Engineering a Nanobody Against a Nitrospira XRE Family Regulator

The target is an XRE family transcriptional regulator from Nitrospira, or possibly one domain of it.

Target sequence: MRKKGYEIGGRNVFEDLGLPNADEHVIKAQLVFKIETIMKRRHLTQREAAALFGVRQPDISNMLRGAFRQFSVERLLRFLVKLDHDVDIVVRPHRAKTYAAALHVS

The binder is a nanobody, numbered sequentially along its chain.

Starting sequence: EVQLVESGGGLVQAGGSLRLSCAASGSISDLYFTGWYRQAPGKQRVVVASIFRGGYEDYSNSVKGRFTISRDNAKNTVYLQMNSLKPEDTAVYYCWLGAKFGGHYWGQGTQVTVSS

Structure prediction before any mutation:
């Protein structure tokens, strides 16, 4: 494990906050689907998307087929911004009594 | 409104098998992502298995080779075949479905208990 005292950014925010593994997983799936949908709407090839995102084309290919767990949520959000999409983070009080508070993508 | 119903849970001896089902209670569009997750007492909910739209199956290391996820797109139903069950598989199992045009949904959970 390589760690710099002043370089705390880039760690998994879900682990840092103690958030459920499942929440991270479903959020990634939703973000990947949004990225793919935008790419199709803009007629971007995987090679064009890889260039835009600053990654290798095989990384995009793996992400889009479903092998996306190794991508951080932060990285997936950066891809959305590079696709000219704003990302809003909304925090609301939890009101339901039938399930615990969770993170979600809308 | 759509709700997911998990079924197929129960009590089983170690080494046994169970098949979980997750079906939507209403009409939903094509699914782009389906998954099974579990929560053991006192622990967080974690990934078990998932299928992304292209058919790619992802499994947690603890269940690889023992569990198989599948789906029936015509019925909007997801299955989890659980073989060679171990006491550490004891948990409430939840499904999650993501639809292209109908949003995303958690199931209510089904208990699986594996006795030694």
């Amino acid at each position: 494990m390589r760690k710099k005292g002043y370089e705390i950014g880039g760690r998994n925010v879900f682990e840092d906050l103690g958030l459920p593994n499942a929440d991270e997983h479903v959020i990634k799936a939703q973000l990947v689907f949004k990225i793919e949908t935008i790419m199709k709407r803009r007629h971007l090839t995987q090679r064009e998307a890889a260039a835009l995102f600053g990654v290798r084309q095989p990384d995009i290919s793996n992400m889009l087929r479903g092998a996306f767990r190794q991508f951080s949520v932060e990285r997936l959000l950066r891809f959305l911004v590079k696709l000219d999409h704003d990302v809003d983070i909304v925090v609301r009080p939890h009101r339901a009594k039938t399930y615990a508070a969770a993170l979600h993508v809308s | 409104e759509v709700q997911l119903v998990e079924s197929g849970g129960g009590l089983v001896q170690a080494g046994g098998s169970l098949r979980l089902s997750c079906a939507a209670s209403g009409s939903i569009s094509d699914l782009y992502f389906t998954g099974w997750y579990r929560q053991a007492p006192g622990k967080q909910r974690v990934v078990v298995a998932s299928i992304f739209r292209g058919g790619y199956e992802d499994y947690s290391n603890s269940v690889k080779g023992r569990f198989t996820i599948s789906r029936d797109n015509a019925k909007n139903t997801v299955y989890l075949q659980m073989n060679s069950l171990k006491p550490e598989d004891t948990a409430v199992y939840y499904c999650w479905l993501g639809a292209k045009f109908g949003g995303h949904y958690w199931g209510q959970g089904t208990q699986v208990t594996v006795s030694s």

The site follows a helical face of the target from Asn21 to Lys40, taking in the preceding loop and the stretch from Leu64 to Arg69. The nanobody's framework meets one end, around target Asn21 and His25, while CDR1 and CDR3 reach target Gln30 and Phe33, and CDR2 covers target Glu36 and Leu64 to Arg69.

All structures and binding outcomes here are computed, not measured. Each step applies several swaps to the template, the best design so far, and is judged against it.

1. F33Y+R53K+G103S+H104S likely makes a far poorer binder than the template. The pose shifts: binder Tyr33 no longer touches target His25, Lys53 misses the salt bridge to target Glu36, and Ser104 lacks the histidine's hydrogen bond to target Gln30. Unchanged binder residues also lose packing, so the damage is widespread.

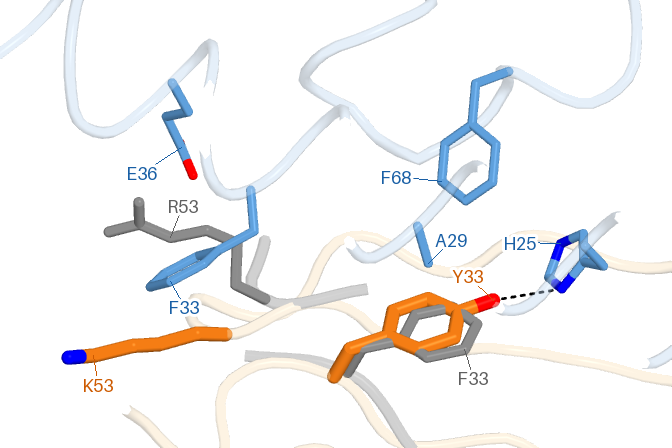
F33Y and R53K near target His25, Ala29, Glu36 and Phe68, with old side chains gray, new ones orange and target residues blue. Throughout, dashed lines are the polar contacts of just the one model drawn; the description keeps to bonds found in a majority of the models.

2. With S50R+F52W+Y56L, predicted affinity falls sharply, and no reliable pose emerges. In the template, binder Phe52 and Tyr56 together cover the target's Leu64 to Phe68 stretch. A larger ring at 52 and a long, charged arginine at 50 may crowd this area.

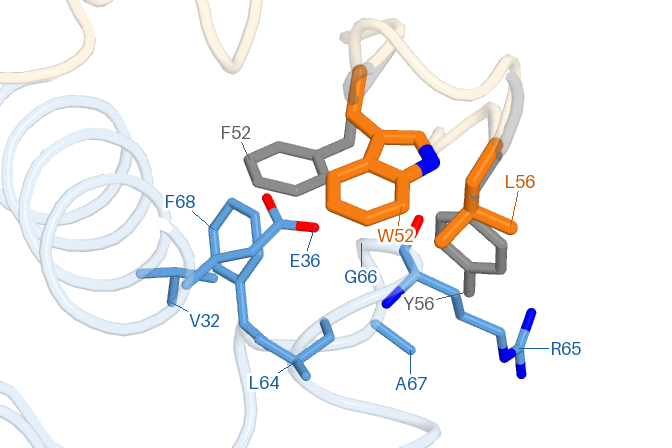
F52W and Y56L, overlaid on the template's pose, near target Leu64 to Phe68.

3. The S50L+Y56L+K100N mutant looks like a setback in the model. It docks differently, with binder Leu50 against target Val13 and Leu17. Leu56 still reaches target Arg65 and Gly66 but loses Ala67, and Asn100 only grazes target Phe33. The added hydrophobic surface at 50 may encourage this other arrangement.

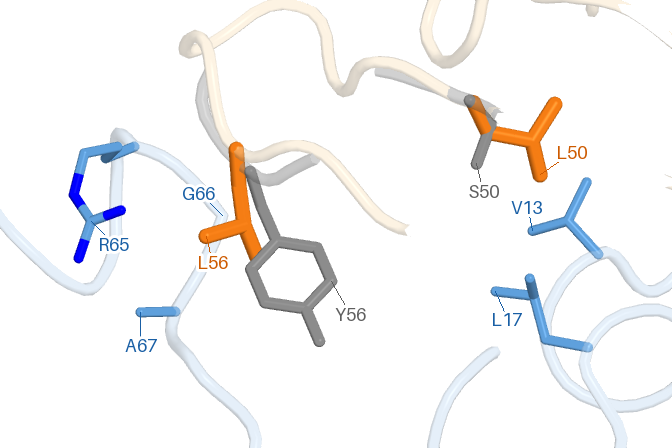
Y56L and S50L near target Val13, Leu17 and Arg65 to Ala67, with the old binder overlaid on the new pose.

4. The computed effect of Y56S+D58W+Y59E+H104Q on binding is strongly detrimental. Binder Ser56 trades broad ring packing for a hydrogen bond to the backbone of target Arg65. Trp58 lies against target Arg69 but cannot pair with its charge as aspartate does. The pose shifts, and binder Tyr37 loses its hold on target His25.

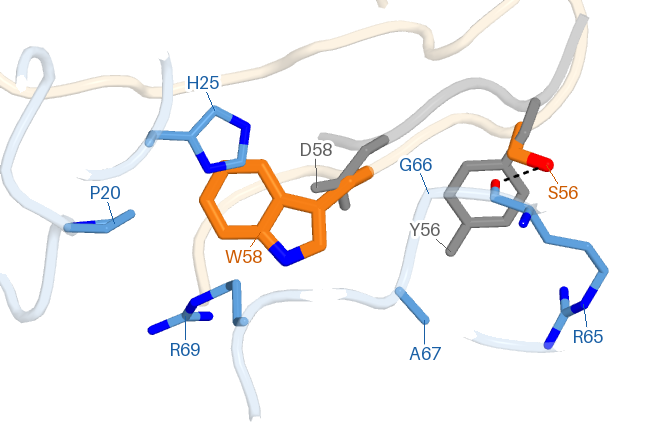
Y56S and D58W near target Arg65 to Ala67 and Arg69.

5. With F33Y+S50N+R53F+K100R, the modelled association seems to deteriorate badly. No convincing pose remains to inspect. Phenylalanine at binder position 53 cannot form the salt bridge to target Glu36, a plausible cost, although the other swaps may contribute.

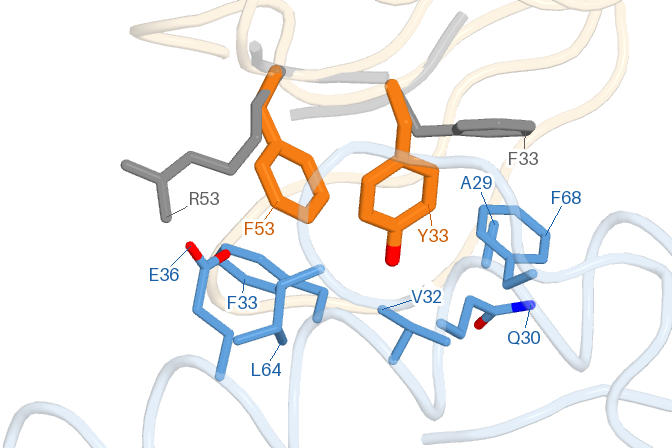
F33Y and R53F, overlaid on the template's pose, near target Ala29, Phe33, Glu36 and Phe68.

6. If Y32D+Y56M+D58T is engineered into the binder, the target is expected to find it a much looser partner. The complex cannot be placed with confidence. The swaps remove two rings, which rest on target Gln30 and Phe33 and on Arg65 to Ala67, along with the acid facing target Arg69.

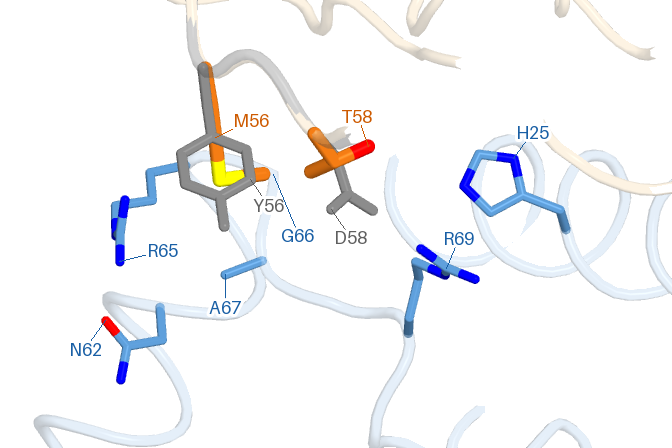
Y56M and D58T, overlaid on the template's pose, near target Arg65 to Ala67 and Arg69.

7. Y32L+Y56W+D58M+H104R likely gives a poorer binder than the template. In a different pose, binder Trp56 and Met58 meet target Phe14, while Arg104 leaves target Gln30 and forms a salt bridge with target Asp16. These new contacts apparently fail to repay the old ones, which include the bridge to target Arg69.

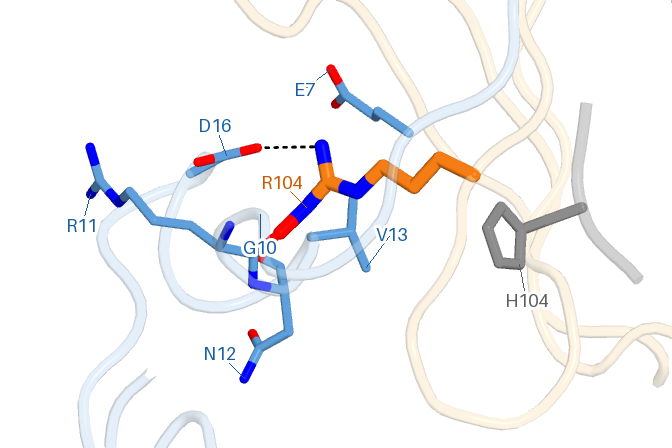
H104R near target Glu7, Arg11 and Asp16, with the old binder overlaid on the new pose.

8. With F33T+D58Q+W96M+H104V, predicted affinity falls. The binder relocates toward the target's N-terminal segment, placing Met96 on target Val13, Gln58 on Leu17, and Val104 on Glu7 and Arg11. Losing the rings at binder positions 33 and 96 probably loosens its seat on the helix.

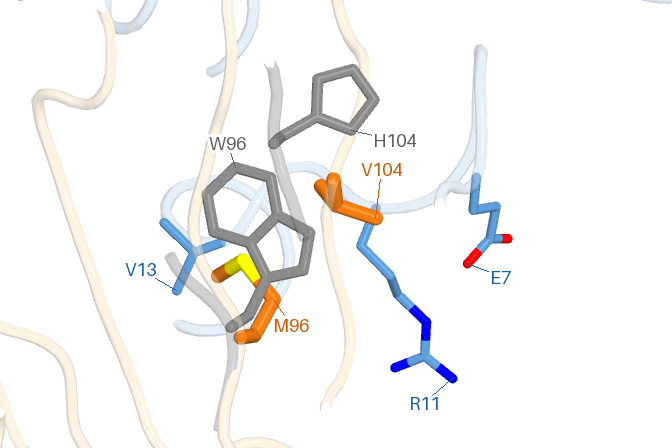
H104V and W96M near target Glu7, Arg11 and Val13, with the old binder overlaid on the new pose.

9. The Y32R+F33M+S50G+Y59R mutant looks like a major setback in the model. The pose changes again. Binder Arg32 keeps target Gln30 but loses target Phe33, and Met33 abandons target His25, Ala29 and Phe68 for Asn12 to Phe14 and Val26. Flexible chains may position CDR1 less well than rigid rings.

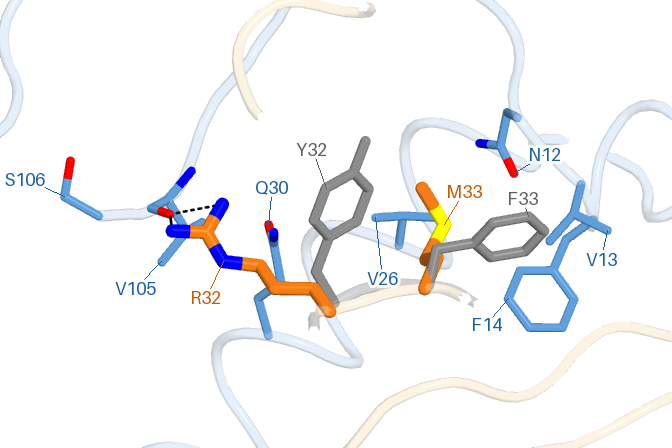
F33M and Y32R near target Asn12 to Phe14, Val26 and Gln30, with the old binder overlaid on the new pose.

10. The computed effect of G54S+G98L+A99L+F101S on binding is favorable, and this design becomes the template. None of the replaced residues had a steady contact. Now binder Leu98 packs against target Ala29, Gln30 and Phe33, and Ser54 hydrogen-bonds to the backbone of target Arg65; Leu99 and Ser101 merely brush target Phe33. Binder Tyr32 gains a hydrogen bond to target Glu36, although Phe52 and Lys100 lose some packing. Filling unused space probably helps, but no swap is isolated.

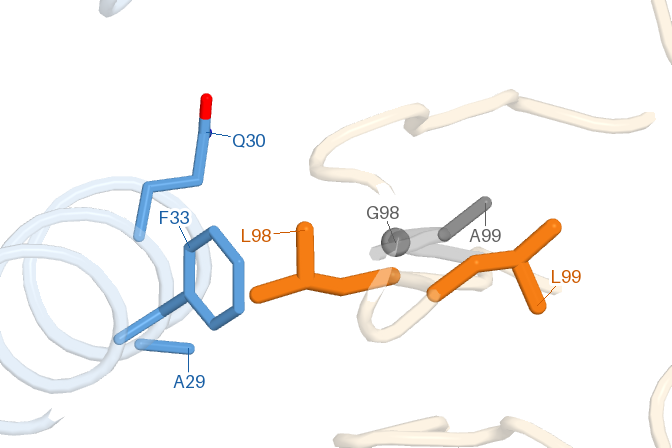
G98L and A99L near target Ala29, Gln30 and Phe33.

11. With T34L+R53K+H104S, the modelled association seems to improve, and these swaps are carried into the template. Binder Lys53 preserves the salt bridge to target Glu36 and, like the arginine, sits near the positive target Lys40. Leu34 makes no steady contact, Ser104 gives up the bond to target Gln30, and binder Gln44 gains one to the backbone of target Gly18. These contacts do not readily explain the gain. R53K and H104S also appear in step 1, so context evidently matters.

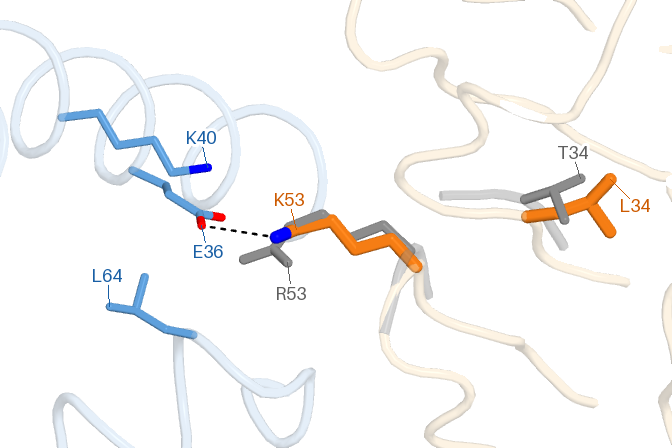
R53K and T34L, shown with target Glu36, Lys40 and Leu64.

12. If F52I+D58E+Y59F is introduced, the target is expected to find the binder an essentially unchanged partner, so the template stays. Binder Glu58 maintains the salt bridge to target Arg69, suggesting that charge matters more than length. Ile52 retains target Arg65 and Gly66 but loses Leu64 and Phe68, with little apparent net cost.

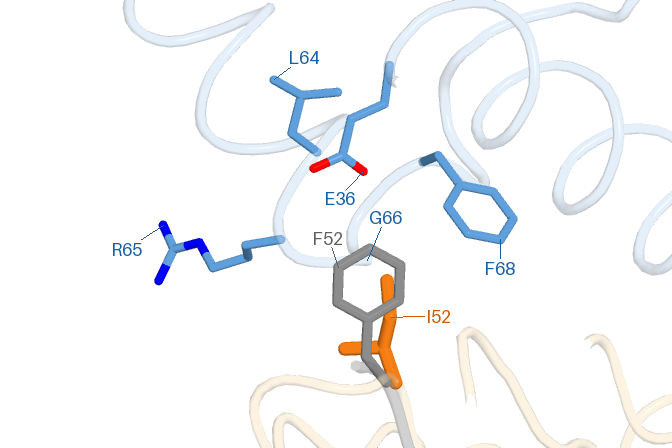
F52I near target Leu64, Arg65, Gly66 and Phe68.

13. Y32S+Y56F+S101N likely makes a far poorer binder than the template. Binder Phe56 keeps the tyrosine's packing, and position 101 remains peripheral. Ser32, however, loses both the packing on target Phe33 and the hydrogen bond to target Glu36. Its short reach is the likeliest cause, though the missing hydroxyl at 56 could matter too.

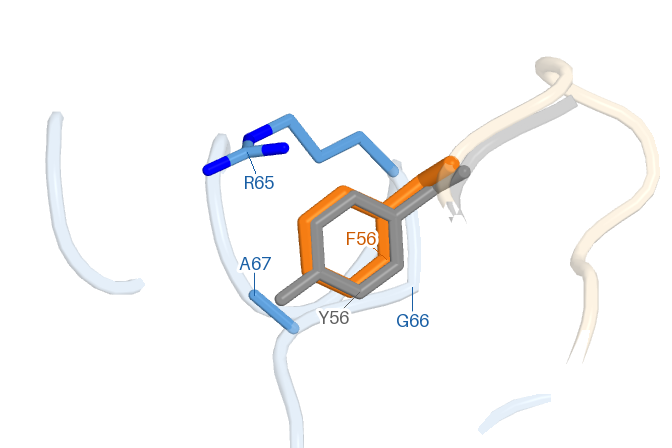
Y56F near target Arg65, Gly66 and Ala67.

14. With Y32Q+F33G+D58L+L98I, predicted affinity drops steeply, leaving no dependable pose. Both CDR1 rings disappear, as does the charge opposite target Arg69. The altered branching at binder position 98 cannot be judged amid such losses.

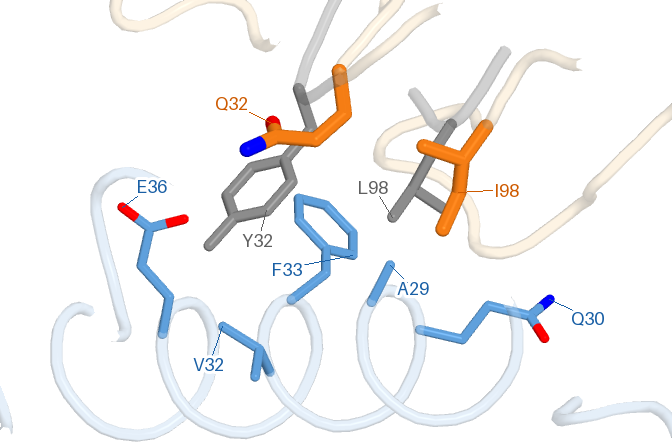
L98I and Y32Q near target Ala29, Gln30, Phe33 and Glu36.

15. The F33W+S54Y+K100T+S104T mutant looks much weaker in the model. Binder Trp33 touches the same target residues as before, but Tyr54 loses the hydrogen bond to the target's Arg65 backbone, and binder Phe52 loses target Phe68. The larger rings may disturb the fit, although the contacts only partly explain so large a decline.

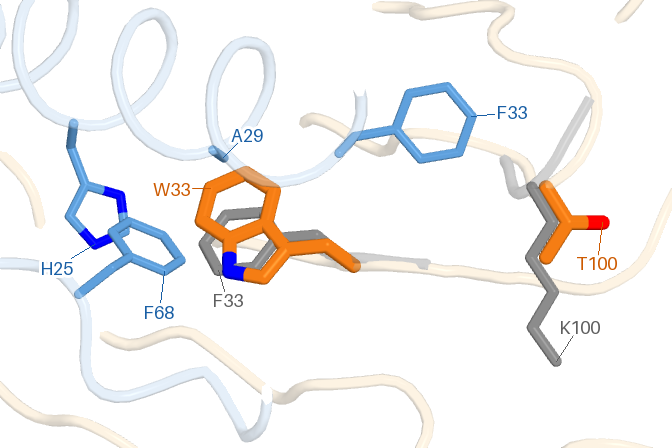
F33W and K100T near target His25, Ala29, Phe33 and Phe68.

16. The computed effect of Y32T+F33L+S50D+S104A on binding is severely detrimental, with no trustworthy pose. Threonine and leucine offer less surface than the CDR1 rings they replace, and binder Asp50 may put a charge where it is hard to solvate.

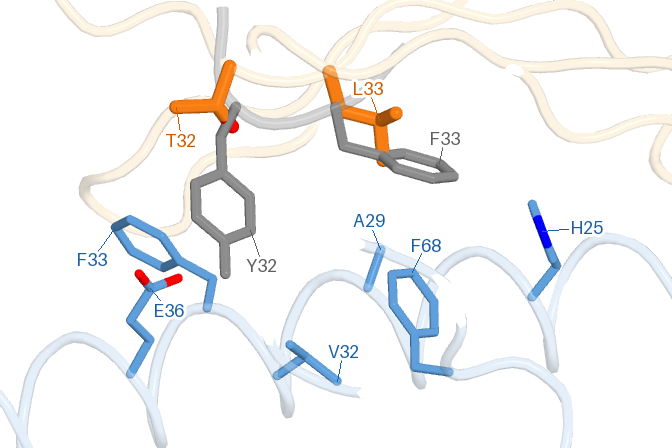
Y32T and F33L, overlaid on the template's pose, near target His25, Ala29, Phe33 and Glu36.

17. With L31M+F33Y+F52H+K100Q, the modelled association seems to hold, and the template is retained. Binder Tyr33 keeps its packing and adds a hydrogen bond to target His25. His52 exchanges some packing for hydrogen bonds to the backbone of target Leu64 and Arg65, while a few framework contacts lapse. Gains and losses apparently balance, and F33Y, present in steps 1 and 5, is tolerable in this setting.

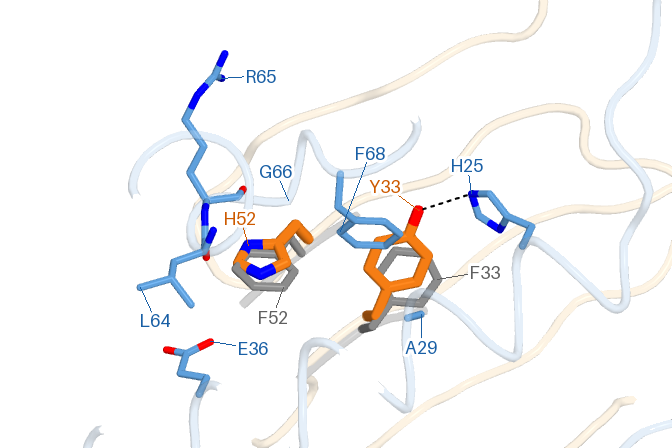
F52H and F33Y near target His25, Ala29, Leu64, Arg65 and Phe68.

18. If S50R+Y56V+W96Y is engineered into the binder, the target is expected to find it a much looser partner. No credible pose is obtained. Smaller side chains replace the binder's Trp96, which spans target Val26, Ala29 and Gln30, and its Tyr56, which covers target Arg65 to Ala67. Arg50 may again be too bulky.

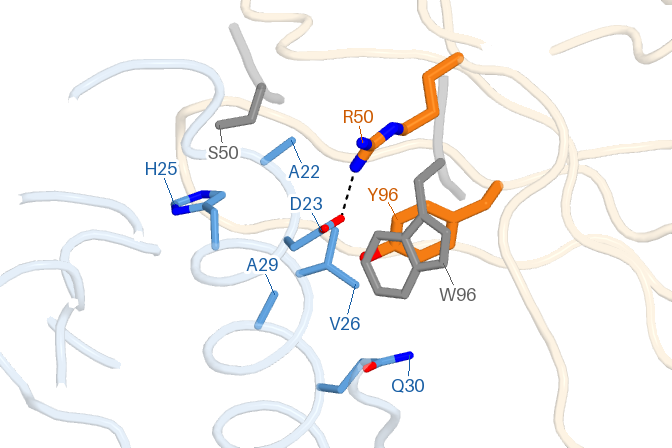
W96Y and S50R near target His25, Val26, Ala29 and Gln30.

The best design overall comes from step 11 and carries T34L+R53K+G54S+G98L+A99L+F101S+H104S. It is predicted to bind far better than the starting nanobody, with a confidently modelled interface.

Final sequence: EVQLVESGGGLVQAGGSLRLSCAASGSISDLYFLGWYRQAPGKQRVVVASIFKSGYEDYSNSVKGRFTISRDNAKNTVYLQMNSLKPEDTAVYYCWLLLKSGGSYWGQGTQVTVSS

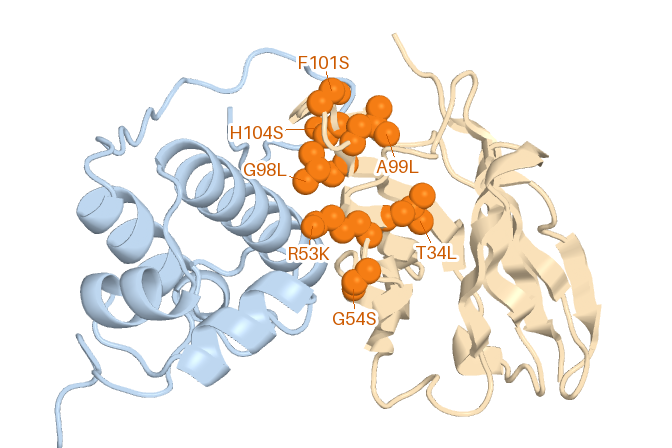
The final complex, with the target pale blue, the binder pale orange and side chains that differ from the start shown as orange spheres.

The predictions favor broad, mostly aromatic coverage of the target helix. In binder numbering, that means tyrosine at 32 to reach target Phe33 and Glu36, phenylalanine or sometimes tyrosine at 33, tryptophan at 96 and leucine at 98. Framework Tyr37, residues 44 to 47 and Trp106, none of them varied, hold the end from target Gly18 to Val26.

In CDR2, they favor a positive residue at 53 facing target Glu36, an acid at 58 facing target Arg69, and Ser54 and Tyr56 against the target's Arg65 region. Position 52 is more forgiving, tolerating isoleucine or histidine as well as phenylalanine.

They argue against replacing the binder's Tyr32, Ser50, Tyr56 or Trp96, removing the ring at 33, or neutralizing 58, since every design that does so fares worse. Because swaps always come in groups, these preferences remain inferences about individual positions.